User: The target is a pseudouridine synthase from Cellvibrionaceae, possibly a single domain of it: MTAVLSILSAIETELKSTQLWSEQRPSDEALASSQPFCIDTLTLPQWIQFVLLERLKHMIKLDTPLPAQCGVAPMAEEYFKPTNDGQRLIALLNELDQVLSRQTTR
The starting binder is a nanobody: QVQLVESGGGLVQAGGSLRLSCAASGITFKYYNNGWYRQAPGKERELVAGIEAFFGDTYYADSVKGRFTISRDNAKNTVYLQMNSLKPEDTAVYYCAAAGLGRRGYTYWGQGTQVTVSS

Co-folded model of the target and the binder:
């Protein structure tokens, strides 16, 4: 749990330092979109900020099992492929994926 | 080369069931949001069901809630749509789609499979 929270903080810091952090929250309508999973309304950095980070922190607070067999780093690699940006963020997302995967081995 | 191949469509009487399959090659489905769309003659394509890549949340259009179930088998790299209690209104071409996060719209589409529900 502490390791996950530390990685989430590093991801937040990286989003801010690379100017990918949004100062303005998307509308409640955009976040609750009936389209699948905010595909039409959020960029990947916004999805990380407003969906991934918030939901993982909330799940940790409630001691709810965290996802273990999914990966966000491959999603980020696809997103940044055209610009060849975001290498530090992708590395942090790889660390997150690894820590989440290890939690299911016990 | 990314390829999505739907199967399982056909003719069925009202009240019946069908299970659609969408097998993927060239991508790993579990890293993508998956959706089933349908398009009836003279109508716009509509999202019927979806499954979110990371958290596994599901979405269903109001017209199919309680009747249709989307699922995914990561070992087979396949997504399914179980369709029960079919109605003539469900007659359409059904398309499988996959989308990466942060890109507008679905990036990959299947060719479609016809579902025809007779009264």
């Amino acid at each position: 749990m502490t390791a996950v929270l530390s990685i989430l903080s590093a991801i937040e810091t990286e989003l801010k330092s690379t100017q990918l952090w949004s100062e303005q929250r998307p509308s409640d309508e955009a976040l609750a979109s009936s389209q699948p999973f905010c595909i039409d309304t959020l960029t990947l950095p916004q999805w990380i900020q407003f969906v991934l980070l918030e939901r993982l922190k909330h799940m940790i607070k409630l001691d709810t099992p965290l996802p273990a067999q999914c990966g966000v780093a491959p999603m980020a690699e696809e997103y940044f492929k055209p610009t060849n940006d975001g290498q530090r963020l992708i590395a942090l997302l790889n660390e997150l994926d690894q820590v989440l995967s290890r939690q299911t081995t016990r | 080369q990314v390829q999505l191949v739907e199967s399982g469509g056909g003719l069925v009487q009202a009240g019946g069931s069908l299970r659609l399959s969408c097998a993927a090659s060239g991508i790993t489905f579990k890293y993508y949001n998956n959706g089933w769309y349908r398009q009836a003659p003279g109508k716009e394509r509509e999202l019927v069901a979806g499954i979110e890549a990371f958290f596994g949340d599901t979405y269903y259009a109001d017209s199919v809630k309680g009747r249709f179930t989307i699922s995914r088998d990561n070992a087979k790299n396949t997504v399914y749509l179980q369709m029960n209690s079919l109605k003539p209104e469900d007659t359409a071409v059904y398309y499988c789609a996959a989308a990466g996060l942060g890109r507008r719209g679905y990036t990959y589409w299947g060719q479609g499979t016809q579902v025809t529900v007779s009264s």
Where do they meet?

Model: The structures and binding effects here are all computed, not measured. Residues are numbered sequentially along each chain, without an antibody scheme. The nanobody's CDR2 sets Phe54 and Phe55 against a hydrophobic target patch around Trp47, Leu52 and Leu56, while its Asp57 forms a salt bridge with target Arg55. All three CDRs also reach the target loop spanning Ser34 to Ile39.

User: The first trial is I51L, in CDR2, where the isoleucine only grazes target Phe37. What happens?

Model: Predicted affinity increases, and this design becomes the reference, the base for further mutations. Leucine touches Phe37 just as lightly, so the contacts don't explain the gain.

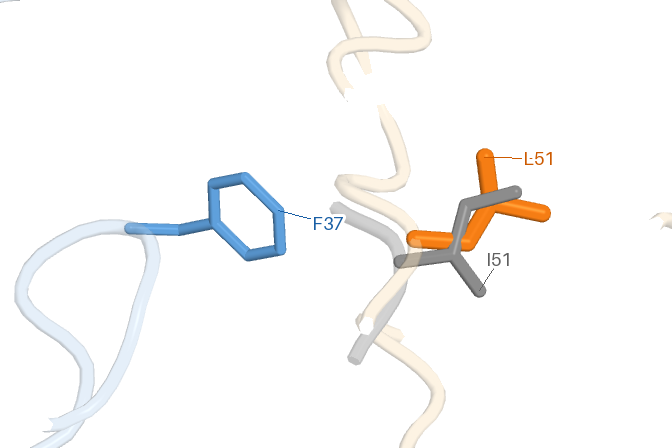
I51L beside target Phe37, with the old side chain gray, the new one orange and target residues blue. The close-ups each come from a single predicted structure, whose polar contacts are dashed; the description keeps to bonds found in a majority of the models.

User: What about F55Q? This CDR2 ring lies against target Trp47, Leu52, Arg55, Leu56, Met59 and Pro67.

Model: The modelled interaction gets much weaker, and no reliable pose emerges. A polar amide is probably a poor substitute for a ring on such a greasy surface. The reference stays.

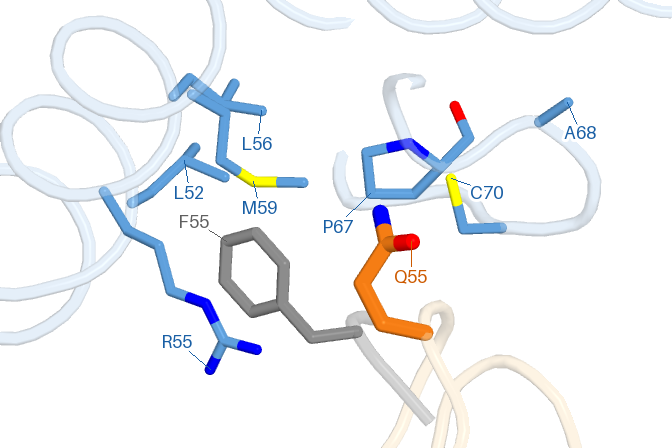
F55Q laid onto the earlier pose, near target Leu52, Arg55, Leu56, Met59 and Pro67.

User: Its neighbor Phe54 contacts target Trp47, Leu52, Leu56, Pro67 and Cys70 through Val72. How does F54V fare?

Model: It is predicted to weaken binding and is dropped. Valine retains only Trp47 and Cys70, and binder Phe55 loses Trp47, although binder Lys30 gains a hydrogen bond to target Gln69. Valine seems too small to fill the pocket.

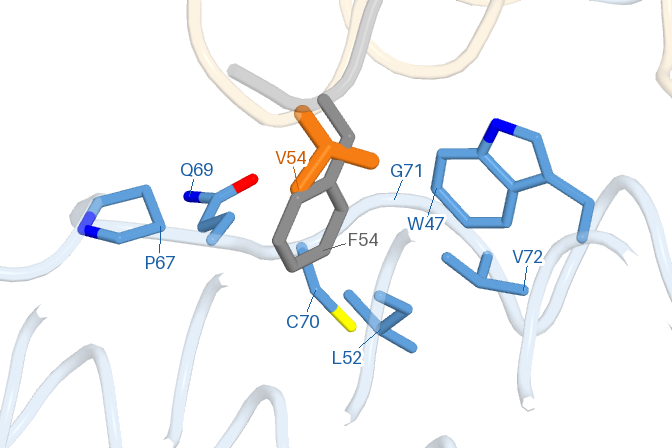
F54V among target Trp47, Leu52, Pro67, Cys70 and Val72.

User: In CDR1, Asn33 rests on target Phe37 and Ile39. What does N33S do?

Model: The predicted effect is strongly negative, so asparagine stays. Serine keeps Phe37 but loses Ile39. Binder Phe54 also loses target Gly71, while binder Tyr59 gains Ser34. The shorter side chain may support the target loop less well.

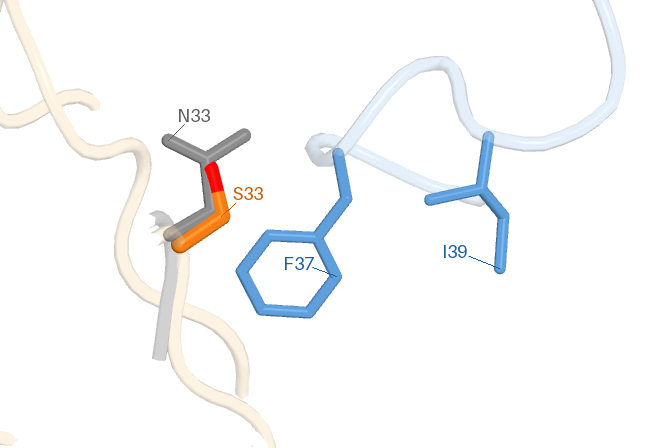
N33S with target Phe37 and Ile39.

User: And Y31W, where the CDR1 tyrosine covers target Gly71 and Pro74?

Model: This variant is less likely to bind, by the model, and is set aside. Tryptophan keeps both contacts, but binder Phe55 loses target Trp47. The larger ring may nudge CDR2 out of place.

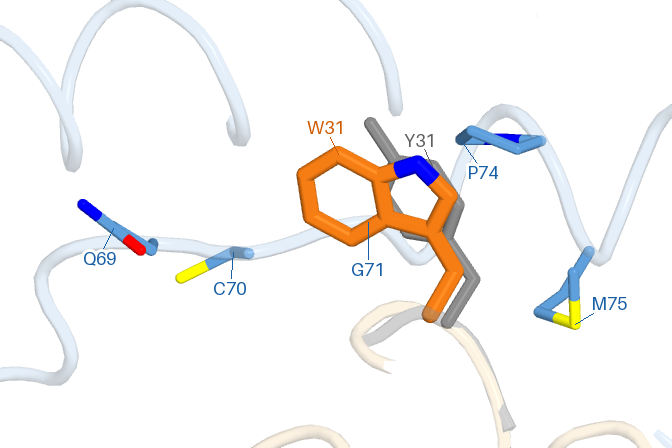
Y31W near target Gly71, Pro74 and Met75.

User: Gly102 in CDR3 brushes target Leu42, Thr43 and Leu44. What comes of G102E?

Model: Predicted affinity decreases sharply, leaving the reference as it is. The model cannot place the binder with confidence. Glutamate likely brings both bulk and charge into a tight, mostly nonpolar spot.

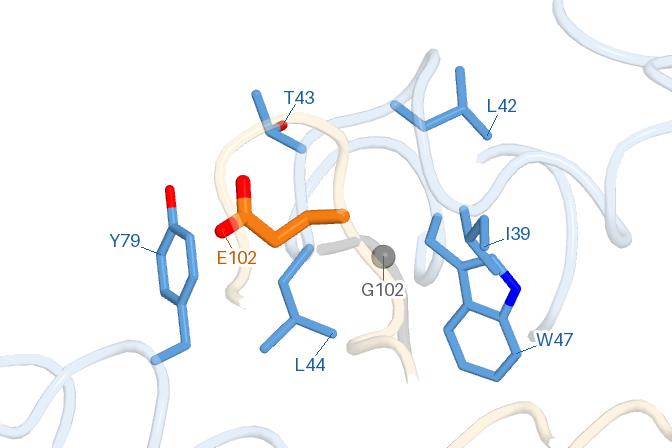
G102E near target Ile39, Leu42, Thr43, Leu44 and Trp47.

User: Y106E changes a CDR3 tyrosine that now only skims target Pro36. The result?

Model: It is predicted to weaken binding greatly and is not kept. Glutamate makes no consistent target contact, binder Phe54 loses Gly71, and Phe55 loses Trp47. Perhaps the tyrosine shapes CDR3, since its light contact hardly explains the loss.

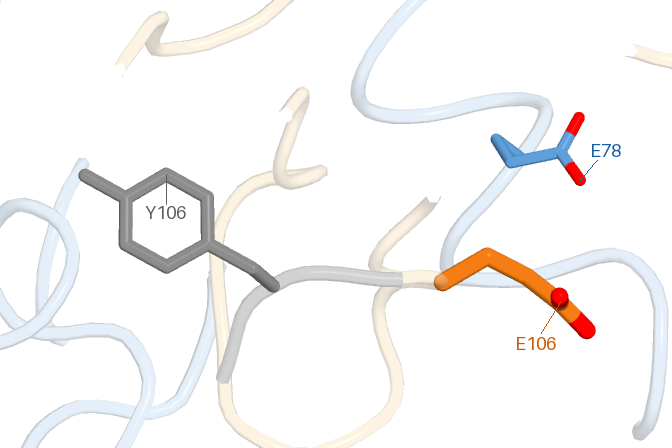
Y106E with the old binder laid onto the new pose, and target Glu78.

User: Glu52 in CDR2 leans on target Phe37. How does E52D compare?

Model: The modelled interaction gets weaker, so glutamate stays. Aspartate still meets Phe37, and binder Phe54 even gains target Leu100. Side-chain length may matter, but the contacts give no clear reason.

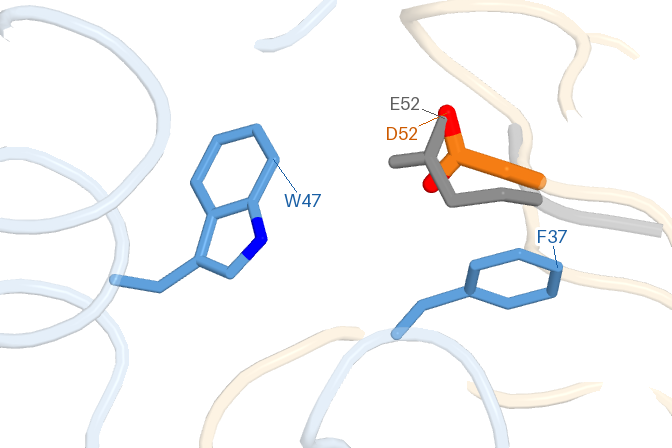
E52D with target Phe37 and Trp47.

User: What does G102Y do at the CDR3 glycine beside target Leu42, Thr43 and Leu44?

Model: The predicted effect is negative, and the reference is unchanged. Tyrosine packs against target Leu44 and Met75, but accommodating it may cost the loop a shape that glycine allows.

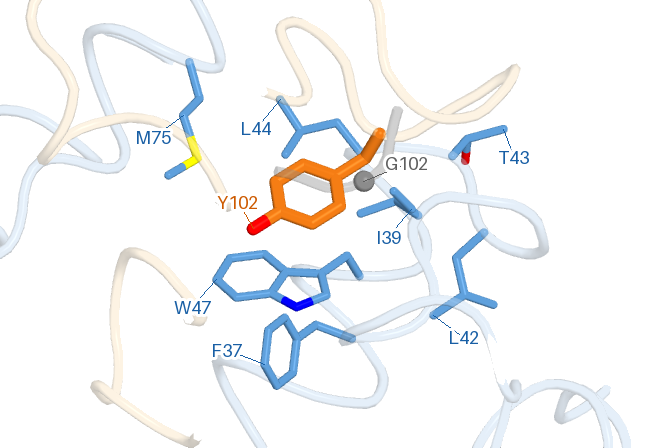
G102Y near target Leu42, Thr43, Leu44 and Met75.

User: Tyr59 in CDR2 lightly touches target Pro36 and Phe37. What about Y59D?

Model: By the model, it is far less likely to bind, and it is discarded. There is no dependable pose. A short, charged side chain probably suits these nonpolar rings poorly.

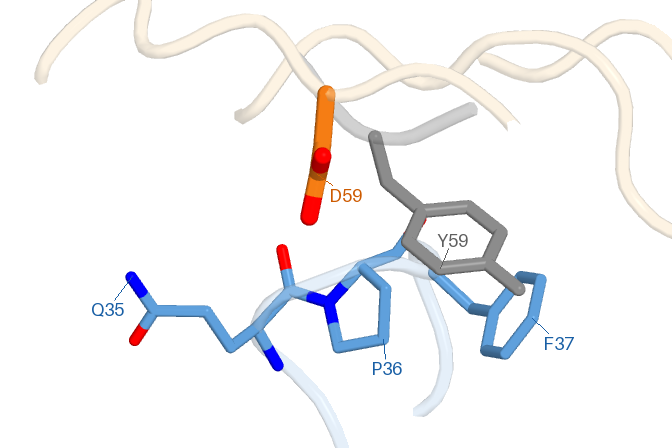
Y59D with target Gln35, Pro36 and Phe37.

User: What happens with Y31N, at the tyrosine over target Gly71 and Pro74?

Model: Predicted affinity decreases, so tyrosine remains. Asparagine merely grazes target Cys70, Gly71, Pro74 and Met75, suggesting it lacks the surface to cover them. Binder Phe54 trades Gly71 for Leu100, and binder Ala99 gains Ile39.

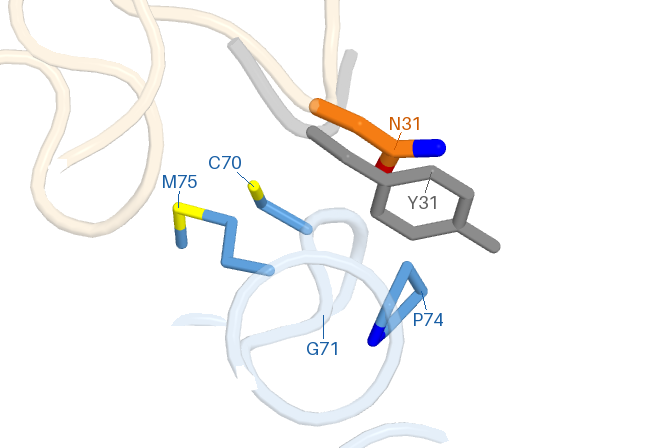
Y31N beside target Cys70, Gly71, Pro74 and Met75.

User: And E52M, replacing the glutamate against target Phe37?

Model: The modelled interaction gets far weaker, with no trustworthy pose, and the mutation is dropped. Aspartate keeps the charge and methionine roughly the length, so the position appears to need both.

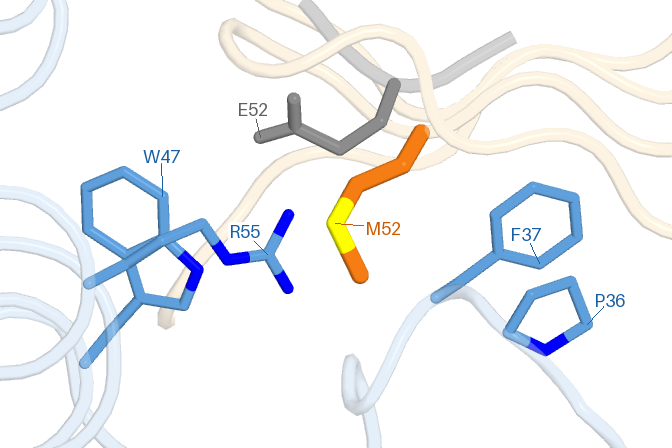
E52M near target Pro36, Phe37, Trp47 and Arg55.

User: How about G102V, at the glycine skirting target Leu42 through Leu44?

Model: It is predicted to weaken binding, so glycine stays. Valine packs against those residues plus target Ile39 and Trp47, while binder Phe54 loses Gly71. Charged, aromatic and branched replacements all fall short, suggesting the loop needs glycine's small size or flexibility.

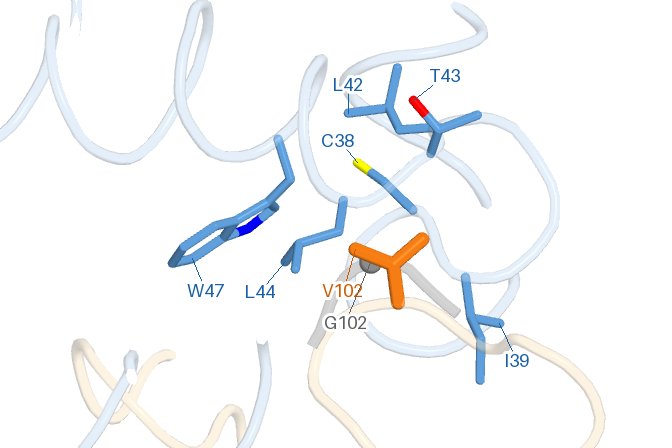
G102V among target Ile39, Leu42, Thr43, Leu44 and Trp47.

User: Y31L puts leucine where tyrosine meets target Gly71 and Pro74. What is the effect?

Model: The predicted effect is heavily negative, and the reference holds. The pose becomes uncertain. Taken with tryptophan and asparagine, this suggests the surface prefers a flat ring of tyrosine's size.

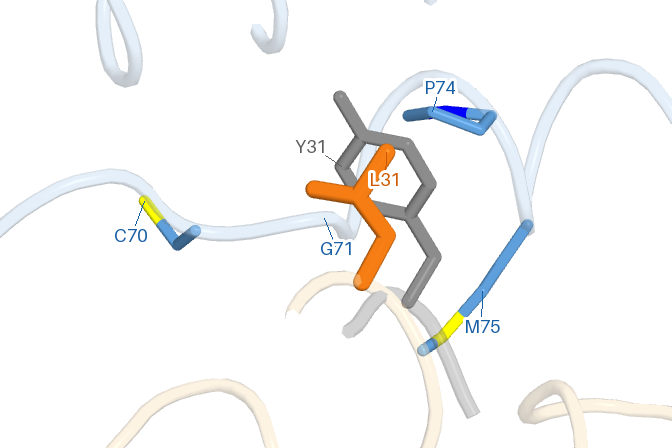
Y31L near target Cys70, Gly71, Pro74 and Met75.

User: Leu101 in CDR3 contacts target Trp47 and Met75. What does L101F do?

Model: The modelled interaction gets stronger, making this the reference. The pose shifts, and phenylalanine lies against target Ile39, Leu42, Thr43, Leu44 and Trp47, giving up Met75. Binder Ala99 gains Pro36 and Ile39, and binder Tyr59 gains Ser34. The ring probably fills this hydrophobic hollow more fully.

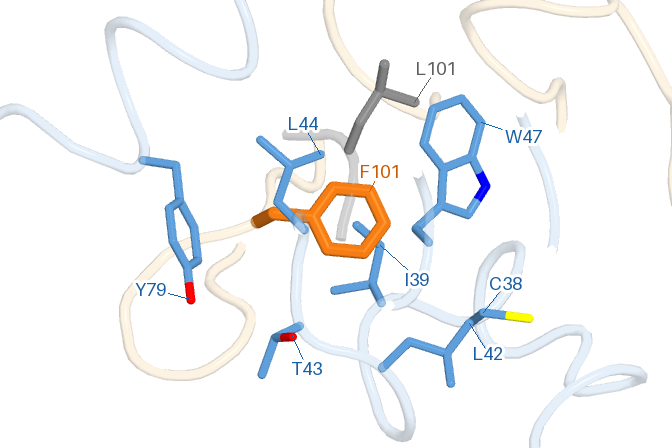
L101F with the old binder laid onto the new pose, among target Ile39, Leu42, Thr43, Leu44 and Trp47.

User: Binder Tyr59 now rests on target Ser34 and Phe37. What about Y59F?

Model: Predicted affinity is about the same, and the reference keeps tyrosine. Phenylalanine makes both contacts. Given the aspartate result, the ring seems to matter and the hydroxyl little.

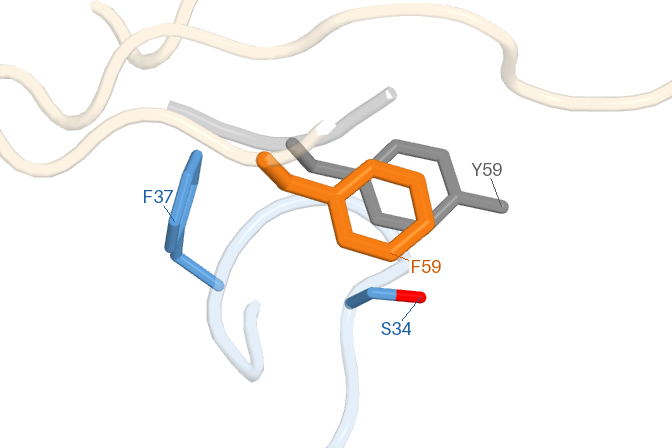
Y59F with target Ser34 and Phe37.

User: Arg104 in CDR3 has no lasting target contact. How does R104P fare?

Model: It is predicted to strengthen binding and joins the reference. Proline makes no steady contact either, but neighboring Arg103 now packs against target Tyr79. Proline's restricted backbone may hold the loop in a helpful shape.

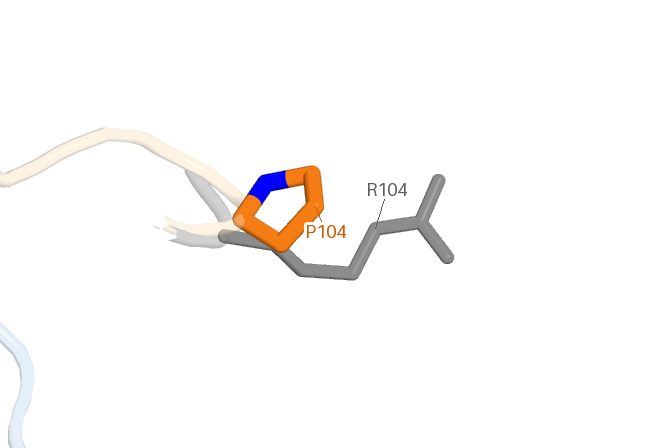
R104P, with no target residue close enough to draw.

User: Gly50 in CDR2 just brushes target Phe37. What comes of G50Y?

Model: The variant is much less likely to bind, by the model, and is not adopted. Tyrosine packs against target Pro36 and hydrogen-bonds to its backbone, but binder Asn33 loses Pro36 and binder Tyr59 loses Phe37. The ring seems to crowd out its neighbors.

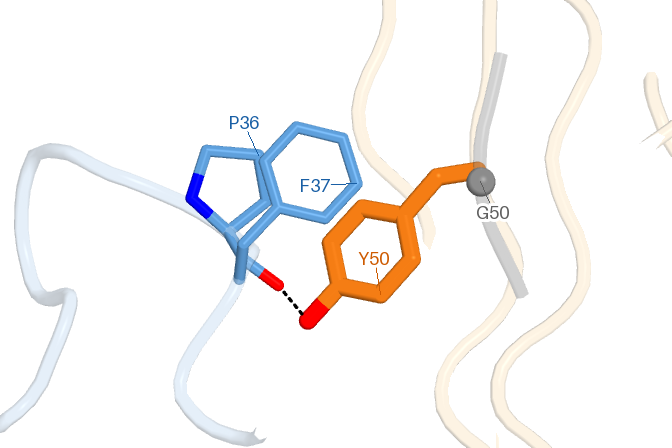
G50Y beside target Pro36 and Phe37.

User: Which design comes out best?

Model: The one carrying I51L, L101F and R104P, with a confidently modelled interface and much higher predicted affinity than the start: QVQLVESGGGLVQAGGSLRLSCAASGITFKYYNNGWYRQAPGKERELVAGLEAFFGDTYYADSVKGRFTISRDNAKNTVYLQMNSLKPEDTAVYYCAAAGFGRPGYTYWGQGTQVTVSS

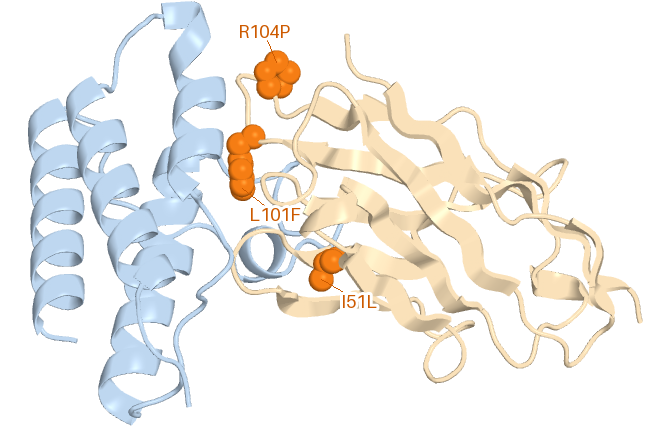
The final complex, with the target pale blue, the binder pale orange and the side chains changed by I51L, L101F and R104P as orange spheres.

User: So what does this target want from a binder?

Model: The predictions favor aromatic rings on its hydrophobic surfaces. Binder Phe54 and Phe55 fill the patch around target Trp47, Leu52 and Leu56, Phe101 fits between Ile39, Leu44 and Trp47, and Tyr31 covers Gly71 and Pro74. Against the target loop bearing Phe37, the model prefers Asn33, which hydrogen-bonds to the Pro36 backbone, Glu52, and tyrosine or phenylalanine at 59.

Polar contacts complete the modelled interface, though no trial mutates them. Binder Asp57 pairs with target Arg55, and binder Arg103 forms a salt bridge with Asp85 and a hydrogen bond to Thr83. Binder Leu51, Pro104 and Tyr106 are also favored, probably for indirect reasons.

The predictions argue against shrinking the binder's aromatic anchors, enlarging Tyr31, putting acidic side chains at 59, 102 or 106, and adding bulk at Gly50 or Gly102, even when it creates new contacts.